Designing a minibinder for a Sistotremastrum reelin domain-containing protein

How does a binder grip a surface that offers little charge? This site on a reelin domain-containing protein from Sistotremastrum consists largely of hydrophobic side chains, small polar residues and loops with exposed backbone. A partner has to cover the nonpolar parts without leaving buried polar groups short of hydrogen bonds. All structures here are computed, and each verdict on binding describes a predicted interface, untested by experiment.

The target sequence is: MFSKIFITFIAAVAVTAQGIESGTLTQYTTIPSSFTCGDASGDGPVIAVSPDMLEEFGCGHTVTVFFGTGASATSATATIGQLDTGITSLGNIKGPIILFTALGATGPGPISVTWEP

The starting minibinder, 92 residues long, is: QLKKVPFTKDEVRIGKEWSGPDGEIIFNFVQEISAEKSLSDKELHEAAVQHVKDHPEVYADYLGDPKEKELVIQILKKMVLNRKAALARRAK

1. What does K92Q do at the binder's last residue, where lysine grazes the target's Ser72? The swap is predicted to strengthen binding, and this design becomes the parent sequence. Gln92 makes no lasting contact, but binder Lys4 gains a hydrogen bond to the target's Ala102 backbone, and binder Met79 meets target Ile97. Any benefit seems indirect.

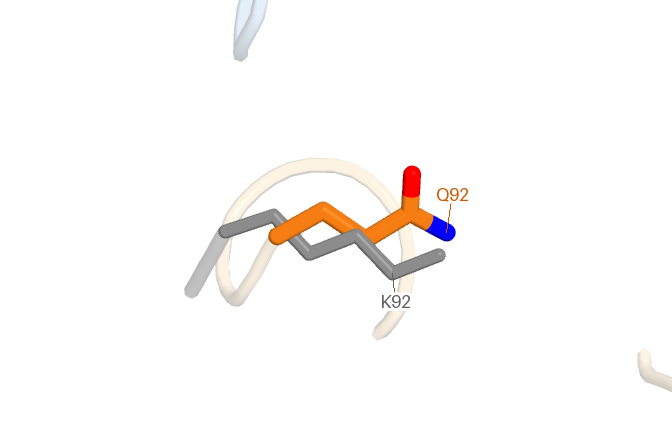
K92Q is shown with the old side chain gray and the new one orange; target residues, blue in these close-ups, are too distant to appear. Each close-up shows one of several predicted models, with close polar atoms joined by dashes; the discussion ignores those that don't recur across predictions.

2. How does E17R fare in the binder's first helix, where glutamate has no persistent target contact? It underperforms badly in silico and is dropped. No reliable bound arrangement emerges, and the contacts do not explain why.

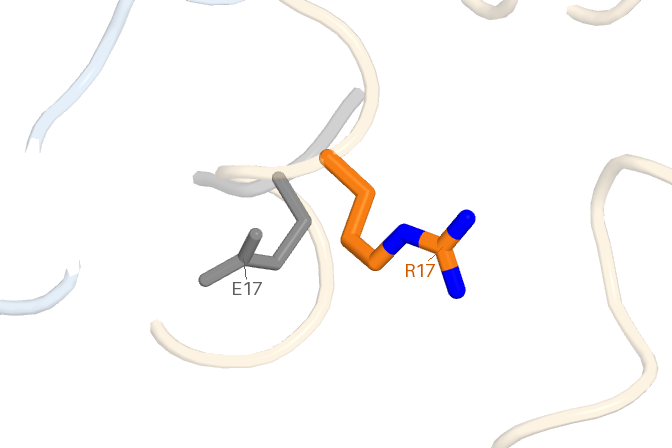
E17R is overlaid on the parent's pose, with no target residue near enough to draw.

3. What follows from F27R in the second helix, where phenylalanine lies against the target's Ile97, Phe100, Thr101 and Ala105 through Pro108? It is predicted to weaken binding greatly, so Phe27 stays. The binder cannot be placed with confidence, probably because a flexible, charged side chain suits this largely nonpolar patch poorly.

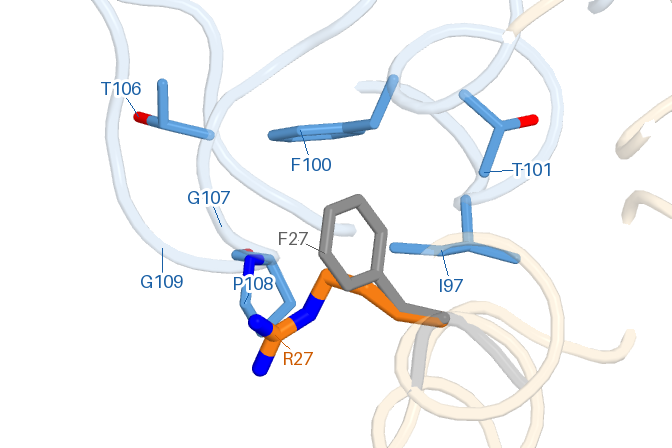
F27R is overlaid on the parent's pose among target Ile97, Phe100, Thr101 and Pro108.

4. What about F7I with E24V, where the binder's Phe7 skims target Ile98 and its Glu24 rests on target Pro108? The pair is predicted to be strongly deleterious and is set aside. No dependable complex is modelled. Losing an aromatic ring or putting a beta-branched valine in a helix could be responsible, but the effects cannot be separated.

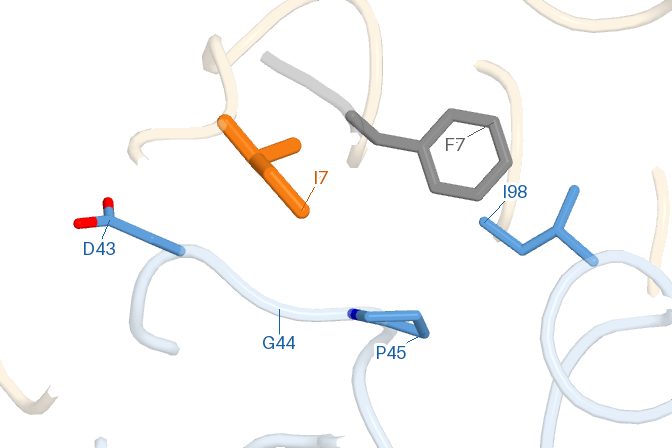
F7I is overlaid on the parent's pose near target Asp43, Gly44, Pro45 and Ile98.

5. How do G23L and R90H behave together? Binder Gly23 lightly touches target Gln27 and Ile97, while binder Arg90 lies against target Phe67 and Thr74 and hydrogen-bonds to the Phe67 backbone. The design underperforms by a wide margin in silico and is not kept. Its placement is uncertain; leucine may crowd a close approach, though histidine could also contribute.

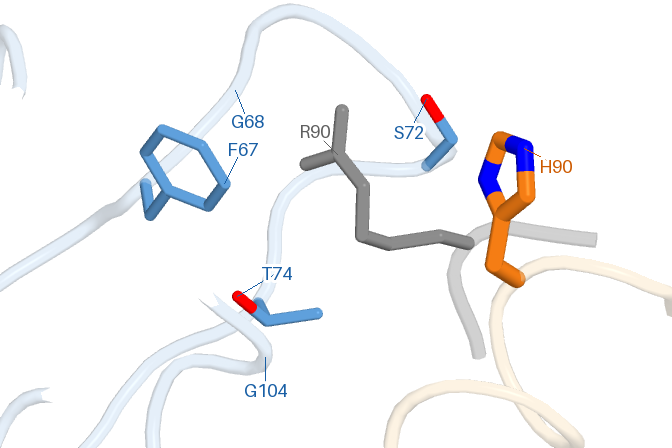
R90H is overlaid on the parent's pose beside target Phe67, Ser72 and Thr74.

6. What happens with G20S and G23R, given that binder Gly20 hydrogen-bonds through its backbone to target Gln27, which binder Gly23 also brushes? The swaps are predicted to weaken binding sharply, and both glycines stay. No convincing complex results. Either position may need the small size or backbone freedom of glycine.

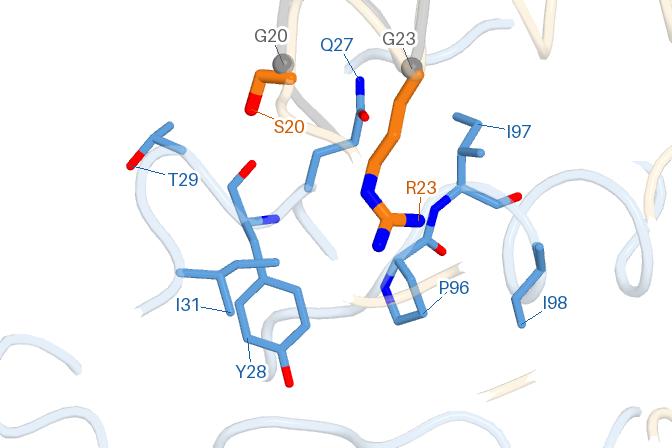
G20S and G23R are overlaid on the parent's pose near target Gln27, Tyr28 and Ile97.

7. What if G23I, beside target Gln27 and Ile97, accompanies K4I, where lysine hydrogen-bonds to the target backbone at Ser75 and Ala102? This is predicted to be highly deleterious, and the parent sequence stands. Again the binder has no trustworthy placement. Every design replacing Gly23 fares this way, suggesting a lack of room, although each carries a second swap.

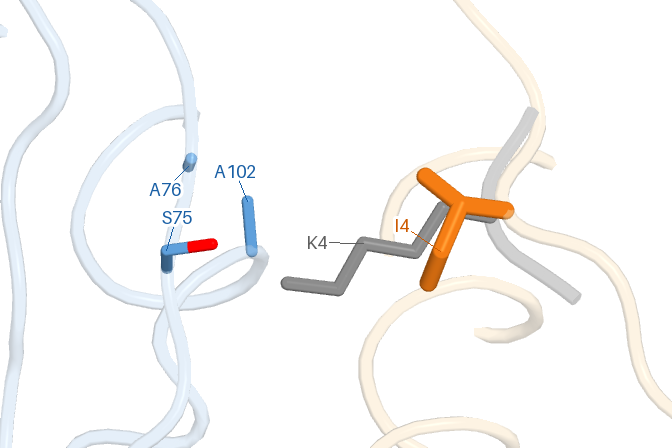
K4I is overlaid on the parent's pose beside target Ser75, Ala76 and Ala102.

8. What do R89Y and R90Q do in the fifth helix? Both arginines touch target Thr74; the first hydrogen-bonds to the target backbone at Ala71 and Ala73, the second at Phe67. The design outperforms in silico and becomes the parent sequence. Tyr89 keeps the Ala71 bond and lies along target Ser72 through Thr74, while Gln90 touches Thr74 and bonds to the target's Gly104 backbone. Broader packing or less crowded positive charge may help.

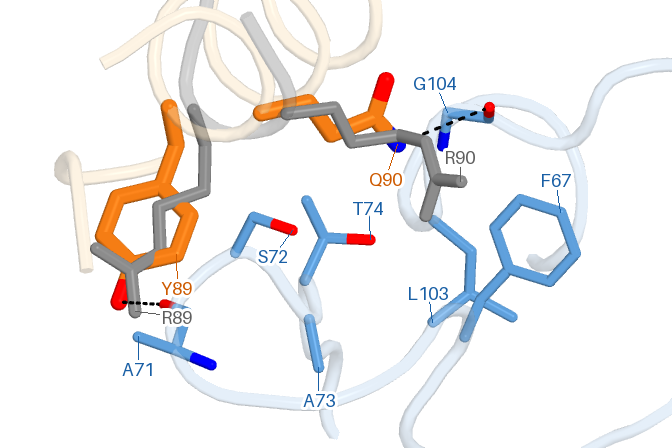
R89Y and R90Q appear with target Phe67, Ala71 through Thr74, and Gly104.

9. How does the binder respond to Y89A and Q90R, which replace the ring along target Ser72 through Thr74 and the amide bonded to target Gly104? The combination is predicted to be neutral and is not adopted. Ala89 makes no steady contact, while Arg90 keeps the Gly104 bond and touches Ser72 and Thr74. Some distant contacts also shift. The ring appears dispensable here, so the previous gain may owe more to removing Arg89.

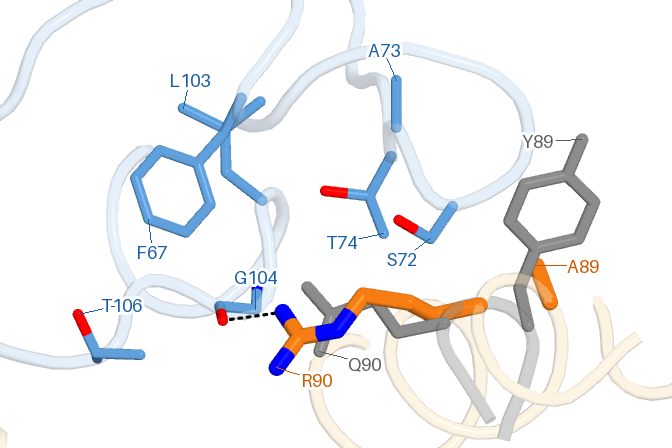
Y89A and Q90R appear with target Ser72, Ala73, Thr74 and Gly104.

10. What comes of F27W, which enlarges the ring lying against target Ile97, Phe100, Thr101 and the adjoining loop? It is predicted to weaken binding severely, and Phe27 remains. Trp27 touches target Thr101 and Thr106 through Pro108 but loses Ile97, Phe100 and Ala105. The binder's Gly20, Glu24 and Val30 also lose contacts, despite gains elsewhere. The larger ring probably cannot seat as deeply.

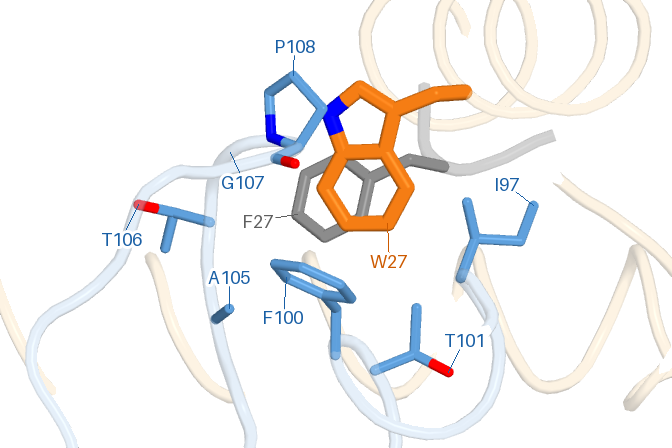
F27W appears among target Ile97, Phe100, Thr101 and Pro108.

11. How does E17R fare alongside Q90R, when binder Glu17 just reaches target Ile31 and binder Gln90 contacts target Thr74 and Gly104? The design is level with the parent sequence in silico and is not carried forward. Arg17 rests on Ile31 and bonds to the target's Pro32 backbone, while Arg90 adds target Phe67. This design differs from the second only in having Tyr89 for Arg89, so tolerance of Arg17 seems to depend on context.

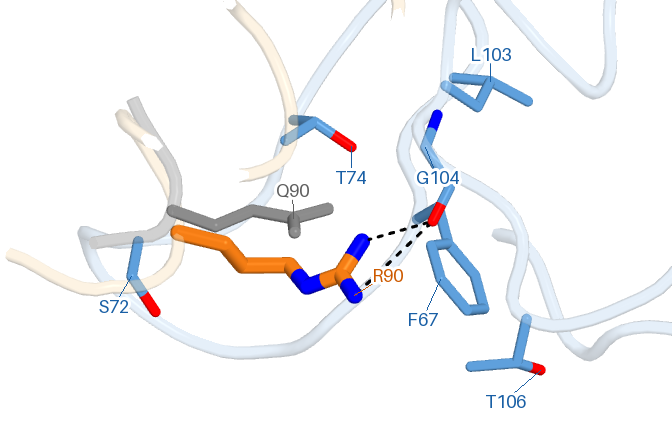
Q90R appears with target Phe67, Thr74 and Gly104.

12. What does K16W do in the first helix, where lysine leans on target Phe35? It is predicted to be strongly deleterious and is discarded. Trp16 spreads across target Tyr28, Ile31, Pro32, Phe35, Val46 and Gln82. However, binder Lys9 loses its salt bridge to target Asp43, and backbone hydrogen bonds from binder Trp18 to target Ile97 and binder Gly20 to target Gln27 disappear. The bulky ring likely displaces its neighbours, at a cost the added contacts cannot repay.

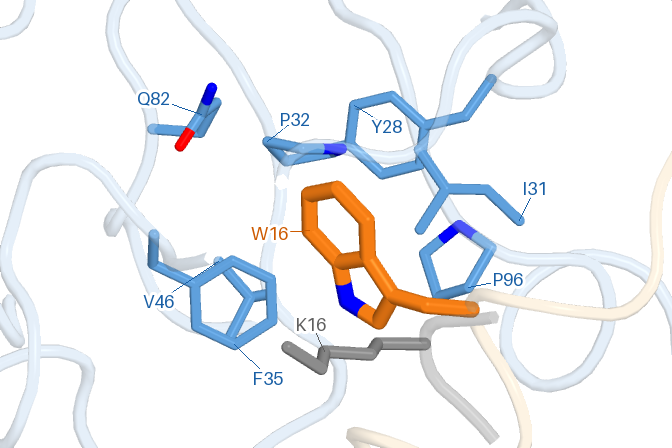
K16W appears among target Tyr28, Ile31, Phe35 and Val46.

13. What is the effect of R83S, where arginine lies on target Thr101 and hydrogen-bonds to the target's Ala105 backbone? It is predicted to be neutral, and Arg83 stays. Ser83 keeps the Thr101 contact without the bond, while binder Leu87 meets target Gly104. That bond may be worth little, or the new packing may offset it.

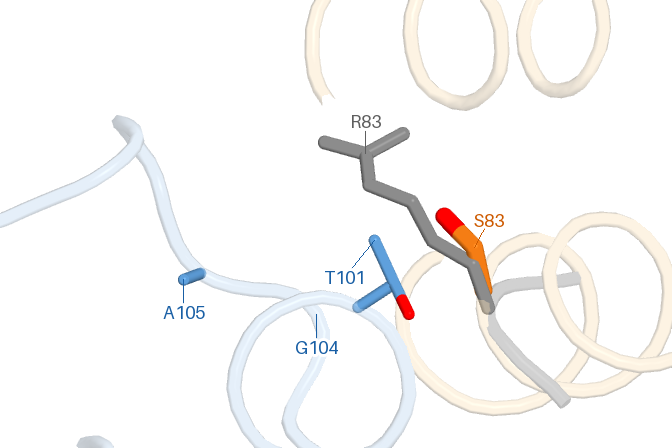
R83S appears beside target Thr101, Gly104 and Ala105.

14. What does K16N do to the spot where lysine meets target Phe35? The swap is predicted to be beneficial and joins the parent sequence. Asn16 fits against target Phe35, Pro45 and Val46 and hydrogen-bonds to the Val46 backbone, while binder Ser19 gains a bond to the target's Tyr28 backbone. A compact amide plausibly satisfies exposed backbone without the disruption seen with tryptophan.

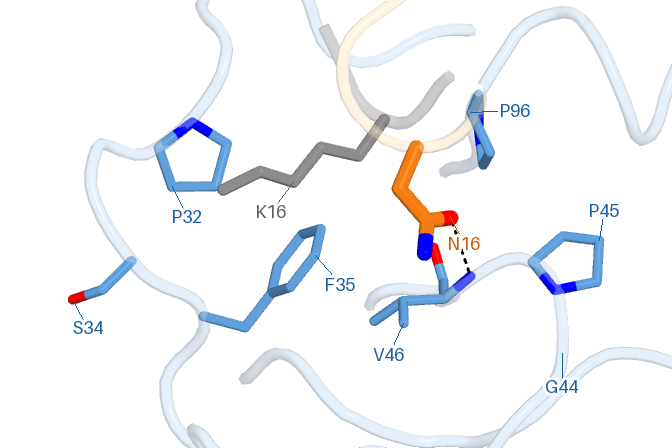
K16N appears with target Phe35, Pro45 and Val46.

15. How does S19T fare, where the binder's loop serine touches target Tyr28 and bonds to its backbone? Predicted binding is about unchanged, so Ser19 is retained. Thr19 keeps both interactions and also reaches target Ile31. The shared hydroxyl probably matters more than the extra methyl group.

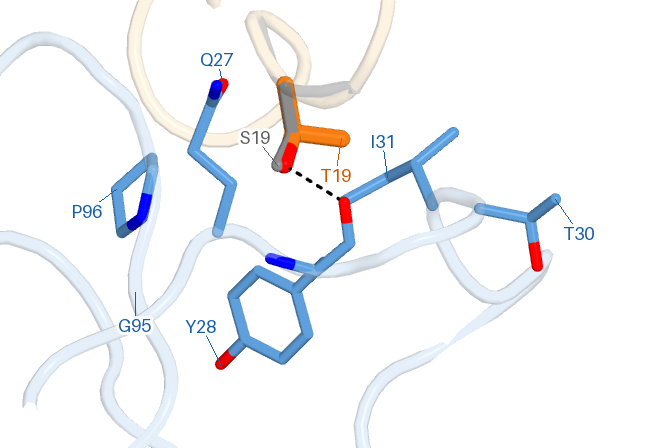
S19T appears near target Gln27, Tyr28 and Ile31.

16. What follows from R83Y, replacing the arginine that contacts target Thr101 and Ala105? The design roughly matches the parent sequence in silico and does not replace it. Tyr83 preserves both contacts and adds target Gly104, while binder Asn16 gains a bond to the target's Gly44 backbone. With serine also tolerated, position 83 seems permissive.

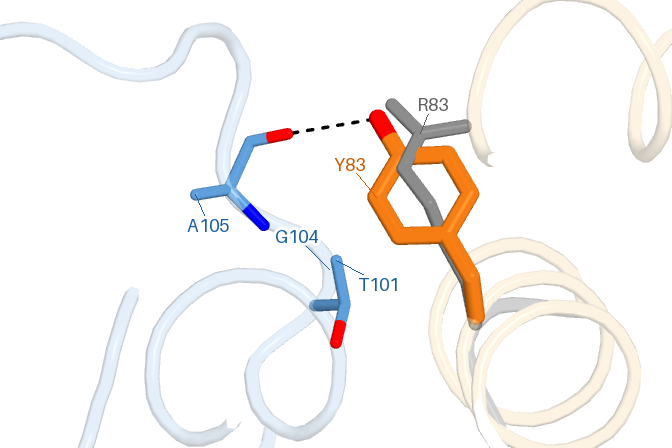
R83Y appears beside target Thr101, Gly104 and Ala105.

Design 14, carrying K16N, R89Y, R90Q and K92Q, is the best overall. It far outperforms the start in silico, and its interface is modelled with confidence.

Its sequence is: QLKKVPFTKDEVRIGNEWSGPDGEIIFNFVQEISAEKSLSDKELHEAAVQHVKDHPEVYADYLGDPKEKELVIQILKKMVLNRKAALAYQAQ

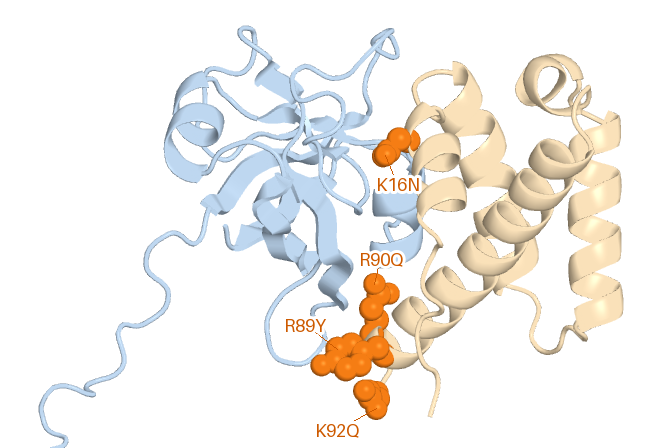
The final complex shows the target in pale blue and the binder in pale orange, with side chains that differ from the start as orange spheres.

What does this target want from a binder? The predictions favor phenylalanine at binder position 27, against target Ile97, Phe100 and Thr101, and a small amide at position 16 that can bond to the target's Val46 backbone. They favor leaving the binder's Trp18 to Gly20 loop free to make its backbone hydrogen bonds, with serine or threonine at 19. Near target Thr74, they prefer the binder's Tyr89 and Gln90 to a pair of arginines, though alanine with arginine does about as well, and position 83 accepts varied side chains.

They disfavor arginine or tryptophan at 27 and tryptophan at 16. Less certainly, since those swaps come in pairs, they disfavor replacing Gly23 or Gly20. Overall, a fit that preserves the surrounding hydrogen bonds appears to count for more than added contacts.